Antibody Fv variants against a BolA family regulator

The target is a BolA family transcriptional regulator from Pseudomonadota.

Target sequence: MNTEQAIRERLSVLHPSAVELRDDSDSHAGHAGHRPGGGSHWQLTIVSEAFRGQPPVARHRMVYEALGDLMKRDIHALQIEAFAPEQL

Starting Fv, numbered sequentially along each chain: VH: QVQLVQSGAEVKKPGASVKVSCKASGYTFTDYFIHWVRQAPGQGLEWMGRINPYVGITKYAPRLQDRVTMTRDTSTSTVYMELSSLRSEDTAVYYCARPSGDKRSKNFVWGQGTTVTVSS VL: DVVMTQSPLSLPVTLGQPASISCKSSQSTDQPGKFIILNWFQQRPGQSPRRLIYKASDRISGVPDRFSGSGSGTDFTLKISRVEAEDVGVYYCMQRTPLLITFGQGTRLEIK

Folding the sequences together gives this model.
């Protein structure tokens, strides 16, 4: 199972209506944490009802908790935009 | 009550820049995006971009991305839109808008608009 | 680039009669794994726009029930069952994703 698939499976606990993932690893070539072949730097846009009524820091925490140990093993950097549907 | 209050009208020459402010009140500023939309005289609505005031991340309309900059100041609950290299076709009313924060309402809250006139 | 096409662009209507506005998108809202929604806005003369319809058919609180939205995919319709004098203005469809917004050209509704 590749890193993107693992991320999508972990995020399913938030019941998102949309998950947009971009592997940004190659745009960081020559930067700290770069791994050839991708999978180290991610940009995430996620929409979920679970974020309704939550401040941004709590939404980011919910994402980190869902990803769990992937944040230690596979993901070096993660940029998050977490939306409740009413923000759109 | 949620409000977005914009800075006053501006008259500019071609080639100049304009910076419009939008002060938010009545809600937690960092919880909602602020969008910018403009409307030239007799024309339709044109989306310019948006800012996430919590993280400061922006997304701009491709037509404008080389000339527009959006920023925010969380200490004053204010967003700014700056448009550079002004042309006469930039003459418009500029609006800031925030999505609804209430599921029942789902309304966008709009600022009152700021008229920017670009003339030689 | 997403294009939203409204028809008609000018809509004269007799008071009390129905009105119908079409919006066609070059991008379907029914793409798997994507959050793409269709909204309808009203702009009365001299005023800021207001949202009437969320997600193609969900009427915003405080919007009269004579307004209804329908459609899916690329084809959407706003209907006013009985036009009133206060309904004069320009109506916009708007397609939204988490990243960007696209407006239609607008439909000017007038009482004839």
């Amino acid at each position: 199972m590749n890193t993107e698939q693992a991320i999508r499976e972990r995020l399913s606990v938030l019941h998102p209506s949309a998950v947009e993932l971009r592997d940004d690893s190659d745009s960081h070539a020559g930067h700290a944490g770069h791994r050839p072949g991708g999978g180290s730097h991610w940009q995430l846009t996620i929409v979920s009802e679970a974020f309704r009524g939550q401040p941004p820091v709590a939404r980011h925490r919910m994402v980190y908790e869902a990803l769990g140990d992937l944040m230690k093993r596979d993901i070096h950097a993660l940029q998050i935009e977490a939306f409740a549907p009413e923000q759109l | 009550q949620v409000q977005l209050v914009q800075s006053g009208a501006e008259v500019k020459k071609p080639g100049a820049s304009v910076k419009v402010s939008c002060k938010a009140s009545g809600y937690t500023f960092t919880d909602y995006f602020i969008h910018w939309v403009r409307q030239a005289p007799g024309q339709g609505l044109e989306w310019m971009g948006r800012i996430n005031p919590y993280v400061g991340i922006t997304k701009y309309a491709p037509r404008l991305q080389d000339r527009v900059t959006m920023t925010r100041d969380t200490s004053t609950s204010t967003v700014y839109m700056e448009l550079s290299s002004l042309r006469s076709e930039d003459t418009a009313v500029y609006y800031c808008a925030r999505p609804s924060g209430d599921k029942r309402s789902k309304n966008f809250v709009w600022g009152q608009g700021t008229t920017v006139t670009v003339s030689s | 680039d997403v294009v939203m096409t409204q028809s008609p662009l000018s809509l004269p209507v007799t008071l009390g009669q129905p009105a119908s506005i079409s919006c066609k998108s070059s991008q379907s809202t029914d793409q798997p794994g994507k959050f793409i929604i269709l909204n309808w806005f009203q702009q009365r003369p001299g005023q800021s726009p207001r949202r009437l319809i969320y997600k193609a058919s969900d009427r915003i609180s405080g919007v009269p029930d004579r307004f209804s939205g329908s459609g899916s995919g690329t084809d959407f319709t706003l209907k006013i069952s009985r036009v009133e004098a206060e309904d004069v203005g320009v109506y916009y469809c708007m397609q939204r994703t988490p990243l960007l917004i696209t407006f239609g050209q607008g439909t000017r509704l007038e009482i004839k």

All structures and binding outcomes here are predictions, with no experiment behind them.

1. What follows from heavy-chain D31L with light-chain F35S, when Asp31 hydrogen-bonds through its backbone to target Gln87 and Phe35 rests on target Pro85 and Leu88? Predicted binding is essentially unchanged, so the starting design remains the parent. Leu31 keeps the backbone bond, while Ser35 only grazes target Ser17. New contacts from heavy-chain His35 and Pro99 to target Leu88 may offset the lost ring.

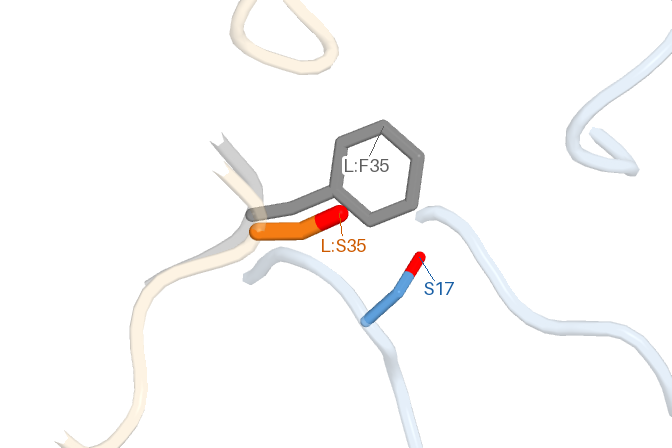
Light-chain F35S near target Ser17, with the parent laid onto the new pose (old side chain gray, new orange, target blue). The close-ups each come from a single predicted structure, whose polar contacts are dashed; the text goes by what most predictions agree on, which may be fewer bonds.

2. Heavy-chain Phe33 lies against target Phe83, and heavy-chain Ile57 against target Gln79 and Glu81. How does F33Y/I57D fare? Predicted affinity falls, and the variant cannot be placed reliably. Repulsion between Asp57 and target Glu81 is plausible, though the added hydroxyl could also matter.

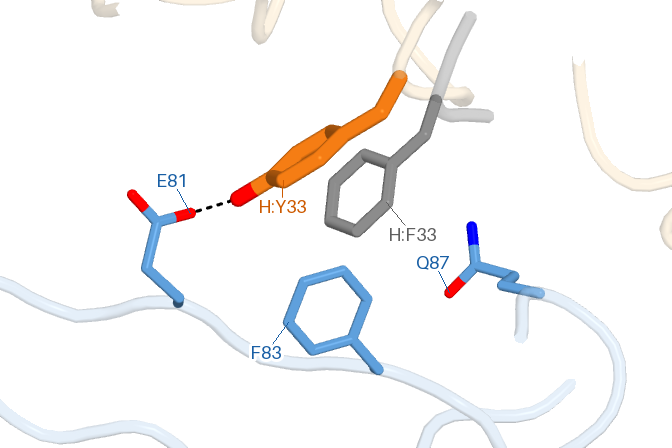
Heavy-chain F33Y with target Glu81, Phe83 and Gln87.

3. What does heavy-chain Y54Q/F108L do, given that Tyr54 touches target Pro56 and Phe108 has no steady partner? The calculation rates it about level with the parent, which is kept. Gln54 still meets target Pro56 and Leu108 remains unengaged, suggesting that neither ring is essential here.

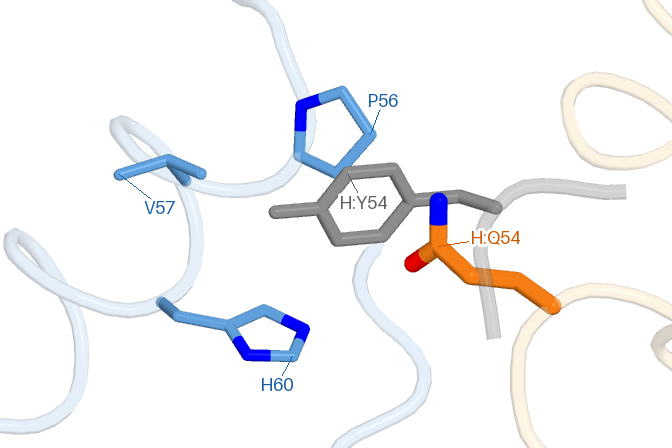
Heavy-chain Y54Q with target Pro56, Val57 and His60.

4. Heavy-chain Ile57 contacts target Gln79 and Glu81, while light-chain Thr97 makes no lasting contact. What comes of I57R/T97V? The pair is predicted to weaken binding. No dependable pose emerges, so nothing supports the salt bridge that arginine might offer target Glu81, and neither substitution can be singled out.

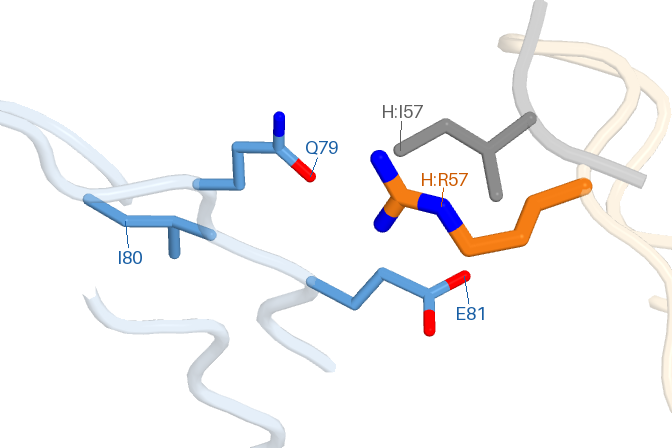
Heavy-chain I57R with target Gln79, Ile80 and Glu81.

5. How does light-chain G33I affect a position that only brushes target Ala18 and Val19? Predicted binding is reduced, and the pose becomes uncertain. CDR-L1 may need glycine's small size or backbone freedom.

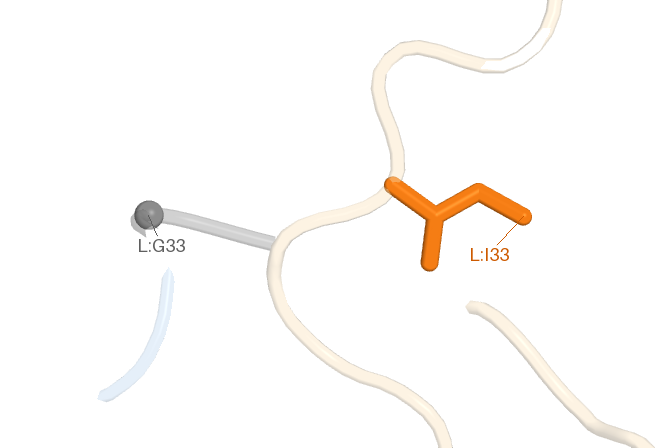
Light-chain G33I laid onto the parent's pose, with no target residue near enough to draw.

6. Heavy-chain Asp31 makes its backbone bond to target Gln87, and light-chain Phe35 covers target Pro85 and Leu88. What happens with D31G/F35I? The calculation disfavors it and yields no trustworthy pose. Glycine may loosen CDR-H1, or branched isoleucine may fit poorly, but no contacts are available to decide.

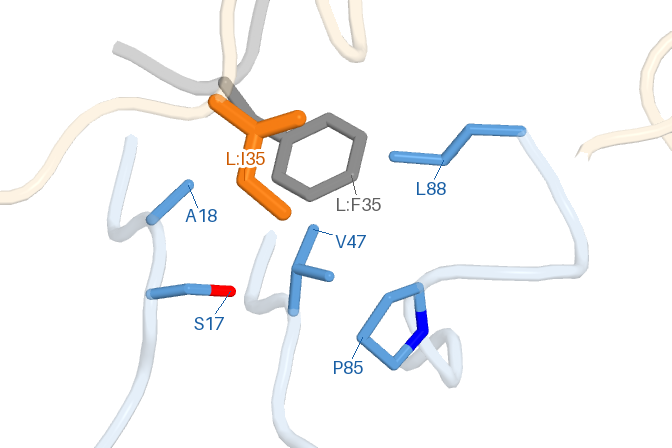
Light-chain F35I with target Ser17, Ala18, Val47, Pro85 and Leu88.

7. Neither Asp102 nor Lys103 in heavy-chain CDR-H3 steadily touches the target. Does D102G/K103P matter? Predicted binding is improved, and this variant becomes the parent. Gly102 and Pro103 merely skim target Glu86 and Arg52, respectively. Elsewhere, heavy-chain Tyr54 reaches target His60, light-chain Gly33 forms a backbone hydrogen bond with target Val19, and light-chain Arg51 replaces light-chain Arg96 in bonding to the backbone of target Leu88. The benefit is probably indirect, through a reshaped loop.

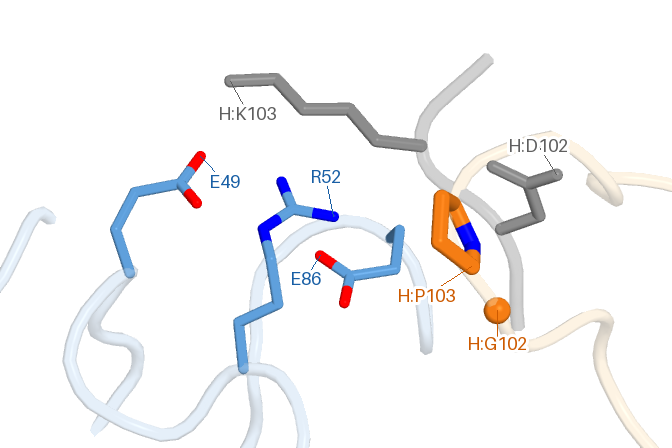
Heavy-chain D102G/K103P with target Glu49, Arg52 and Glu86.

8. Heavy-chain Ile57 sits on target Gln79 and Glu81, and light-chain Leu99 lightly touches target Glu20, Thr45 and Glu81. What does I57L/L99V bring? The modelled interface deteriorates. Leu57 retains only target Glu81, Val99 just grazes target Thr45, and light-chain Arg51 loses its bond to target Leu88. Both positions stay hydrophobic, so shape and reach seem to matter.

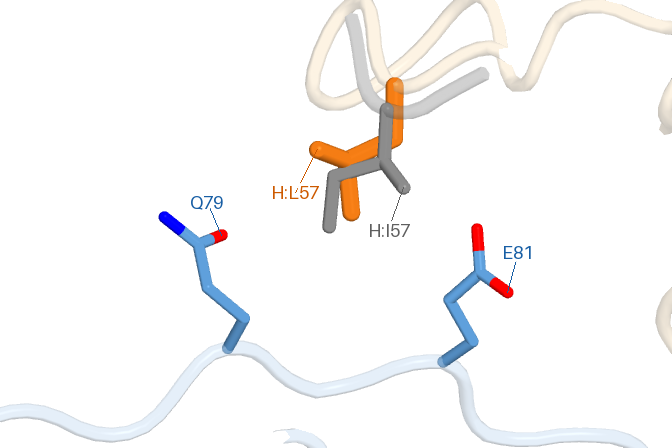
Heavy-chain I57L with target Gln79 and Glu81.

9. Heavy-chain Tyr54 now spans target Pro56, Val57 and His60, while light-chain Arg96 leans on target Leu88. How does Y54I/R96H compare? Predicted affinity falls sharply, leaving no reliable pose. Isoleucine may cover this helical patch poorly, or histidine may be a bad fit beside target Leu88; the trial cannot separate them.

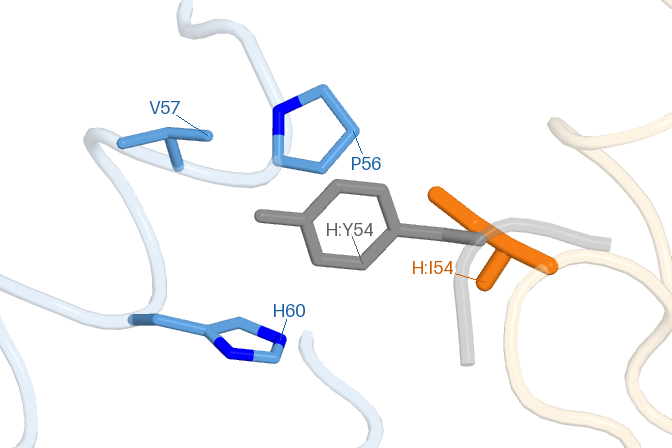
Heavy-chain Y54I with target Pro56, Val57 and His60.

10. Starting from those same contacts, what about heavy-chain Y54F with light-chain R96Q? The calculation favors this pair, and both are carried forward. Phe54 rests on target Pro56 and His60, and Gln96 hydrogen-bonds to the backbone of target Leu88. Heavy-chain Tyr32, Phe33 and Asn52 gain packing, although light-chain Gly33 and Arg51 lose their hydrogen bonds and light-chain Pro98 leaves target Thr45. A retained ring and a well-placed amide may share the credit.

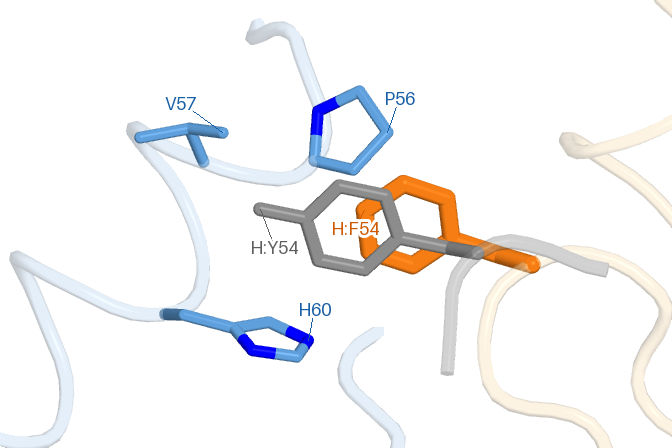
Heavy-chain Y54F with target Pro56, Val57 and His60.

11. What is the effect of heavy-chain F33P, which removes an aromatic ring touching target Glu81, Phe83 and Leu88? Predicted affinity rises, making this the new parent. Pro33 nestles against target Phe83 and Gln87. The gain belongs to this one substitution, perhaps because compact proline fits closely while stiffening CDR-H1.

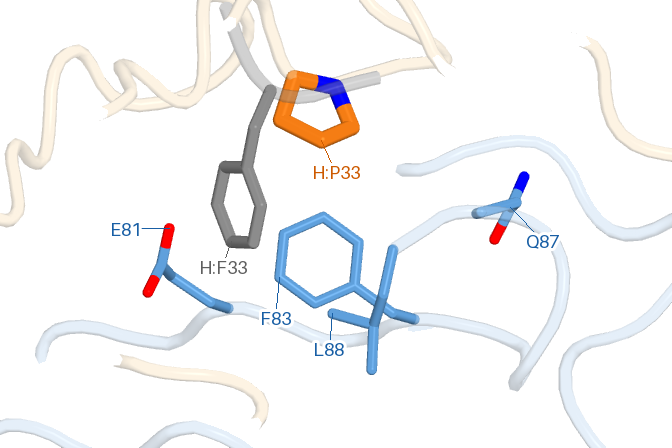
Heavy-chain F33P with target Glu81, Phe83, Gln87 and Leu88.

12. Heavy-chain Phe108 hardly reaches target Leu88, whereas light-chain Phe35 contacts target Ser17, Pro85 and Leu88. Where does F108W/F35M lead? Predicted binding stays about the same, and the parent is retained. Trp108 remains marginal despite its size, while Met35 settles against target Val47 and Leu88. Flexible methionine apparently offers comparable nonpolar cover.

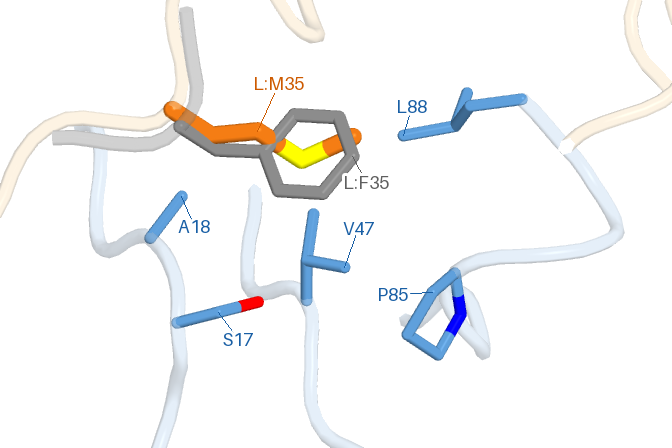
Light-chain F35M with target Ser17, Ala18, Val47, Pro85 and Leu88.

13. Heavy-chain Pro33 meets target Phe83 and Gln87, and light-chain Gly33 skims target Ser17 and Ala18. What results from P33V/G33W? Predicted binding is reduced. Val33 keeps target Phe83 but loses Gln87, and Trp33 makes only glancing contact with target Glu20. Either loop may miss the distinctive backbone preferences of proline or glycine.

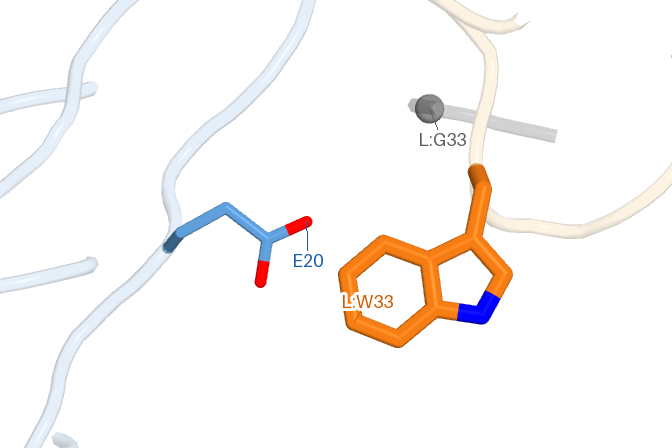
Light-chain G33W near target Glu20, with the parent laid onto the new pose.

14. With heavy-chain Ile57 now against target Gln43 and Glu81, what does I57E do? It is predicted to weaken binding greatly. Glu57 still touches target Glu81 but leaves Gln43, which also loses its hydrogen bond from heavy-chain Lys59. Replacing a nonpolar contact with neighboring carboxylates is the likely cost.

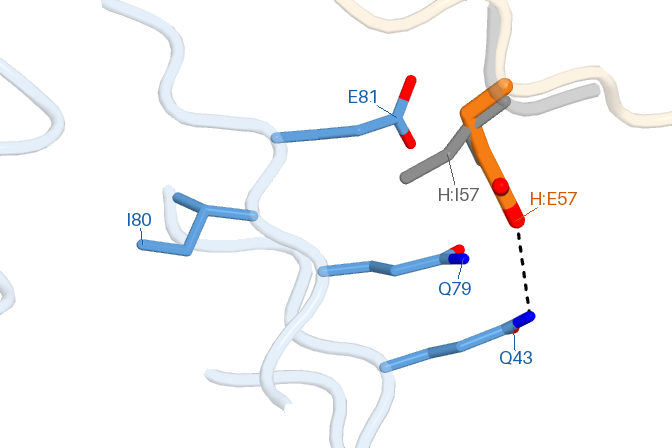
Heavy-chain I57E with target Gln43, Gln79, Ile80 and Glu81.

15. Heavy-chain Asn52 hydrogen-bonds to target Glu81, and light-chain Pro98 lies on target Val47 and Leu88. How does N52H/P98S turn out? Predicted affinity holds roughly steady, so the parent stays. His52 contacts target Glu81 and Phe83 without the hydrogen bond, and Ser98 makes only faint contacts. Compensation may come from heavy-chain Ile57 reaching target Ile80 and heavy-chain Lys59 forming a salt bridge with target Glu81.

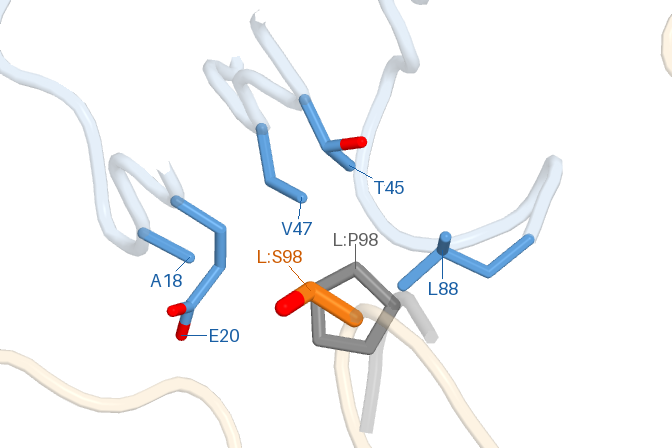
Light-chain P98S with target Ala18, Glu20, Thr45, Val47 and Leu88.

16. What does heavy-chain N52D/F54D do, where Asn52 bonds to target Glu81 and Phe54 covers target Pro56, Val57 and His60? The modelled interface deteriorates. Asp52 brings a like charge close to target Glu81, and Asp54 reaches only target Pro56. Repulsion and lost packing may both contribute.

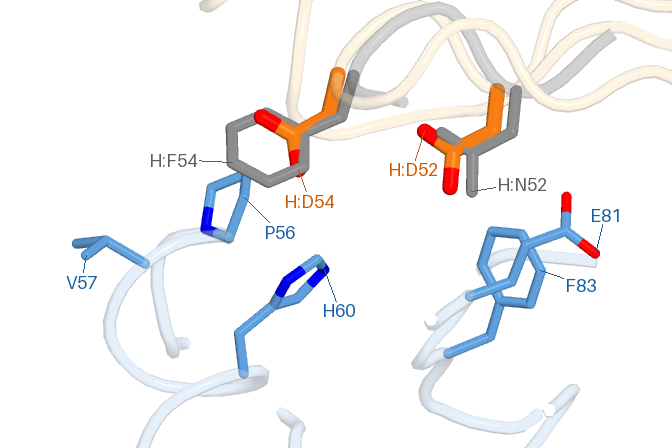
Heavy-chain N52D/F54D with target Pro56, Val57, His60, Glu81 and Phe83.

The best design overall comes from trial 11 and carries heavy-chain F33P/Y54F/D102G/K103P with light-chain R96Q. Its predicted binding is greatly improved over the start, and its interface is modelled with confidence.

Final Fv: VH: QVQLVQSGAEVKKPGASVKVSCKASGYTFTDYPIHWVRQAPGQGLEWMGRINPFVGITKYAPRLQDRVTMTRDTSTSTVYMELSSLRSEDTAVYYCARPSGGPRSKNFVWGQGTTVTVSS VL: DVVMTQSPLSLPVTLGQPASISCKSSQSTDQPGKFIILNWFQQRPGQSPRRLIYKASDRISGVPDRFSGSGSGTDFTLKISRVEAEDVGVYYCMQQTPLLITFGQGTRLEIK

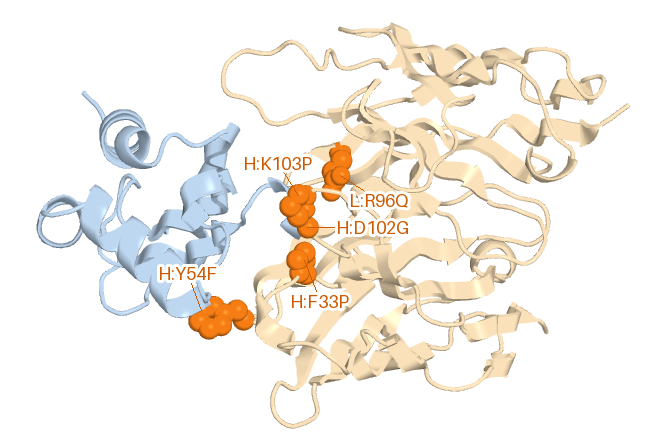
The whole final complex, with the target pale blue, the binder pale orange and side chains that differ from the start as orange spheres.

Around target Glu81, the predictions favor a heavy-chain cluster: positive Arg50 for a salt bridge, neutral Asn52 for a hydrogen bond and Ile57 for nonpolar packing. They also favor heavy-chain Phe54 over target Pro56, Val57 and His60, and compact heavy-chain Pro33 against target Phe83 and Gln87. Heavy-chain Asp31 pairs with target Arg59, while the glycine-proline pair in CDR-H3 seems to help indirectly.

The target's terminal Leu88 takes backbone hydrogen bonds from heavy-chain His35 and light-chain Gln96. Its nonpolar cover includes light-chain Phe35 and Pro98, both of which tolerate some change in paired trials. Light-chain Lys34 adds a salt bridge to target Glu20.

The calculation disfavors acidic side chains near target Glu81 and bulk in place of light-chain Gly33. Every variant that replaces heavy-chain Ile57 is also disfavored, though only glutamate is tested alone.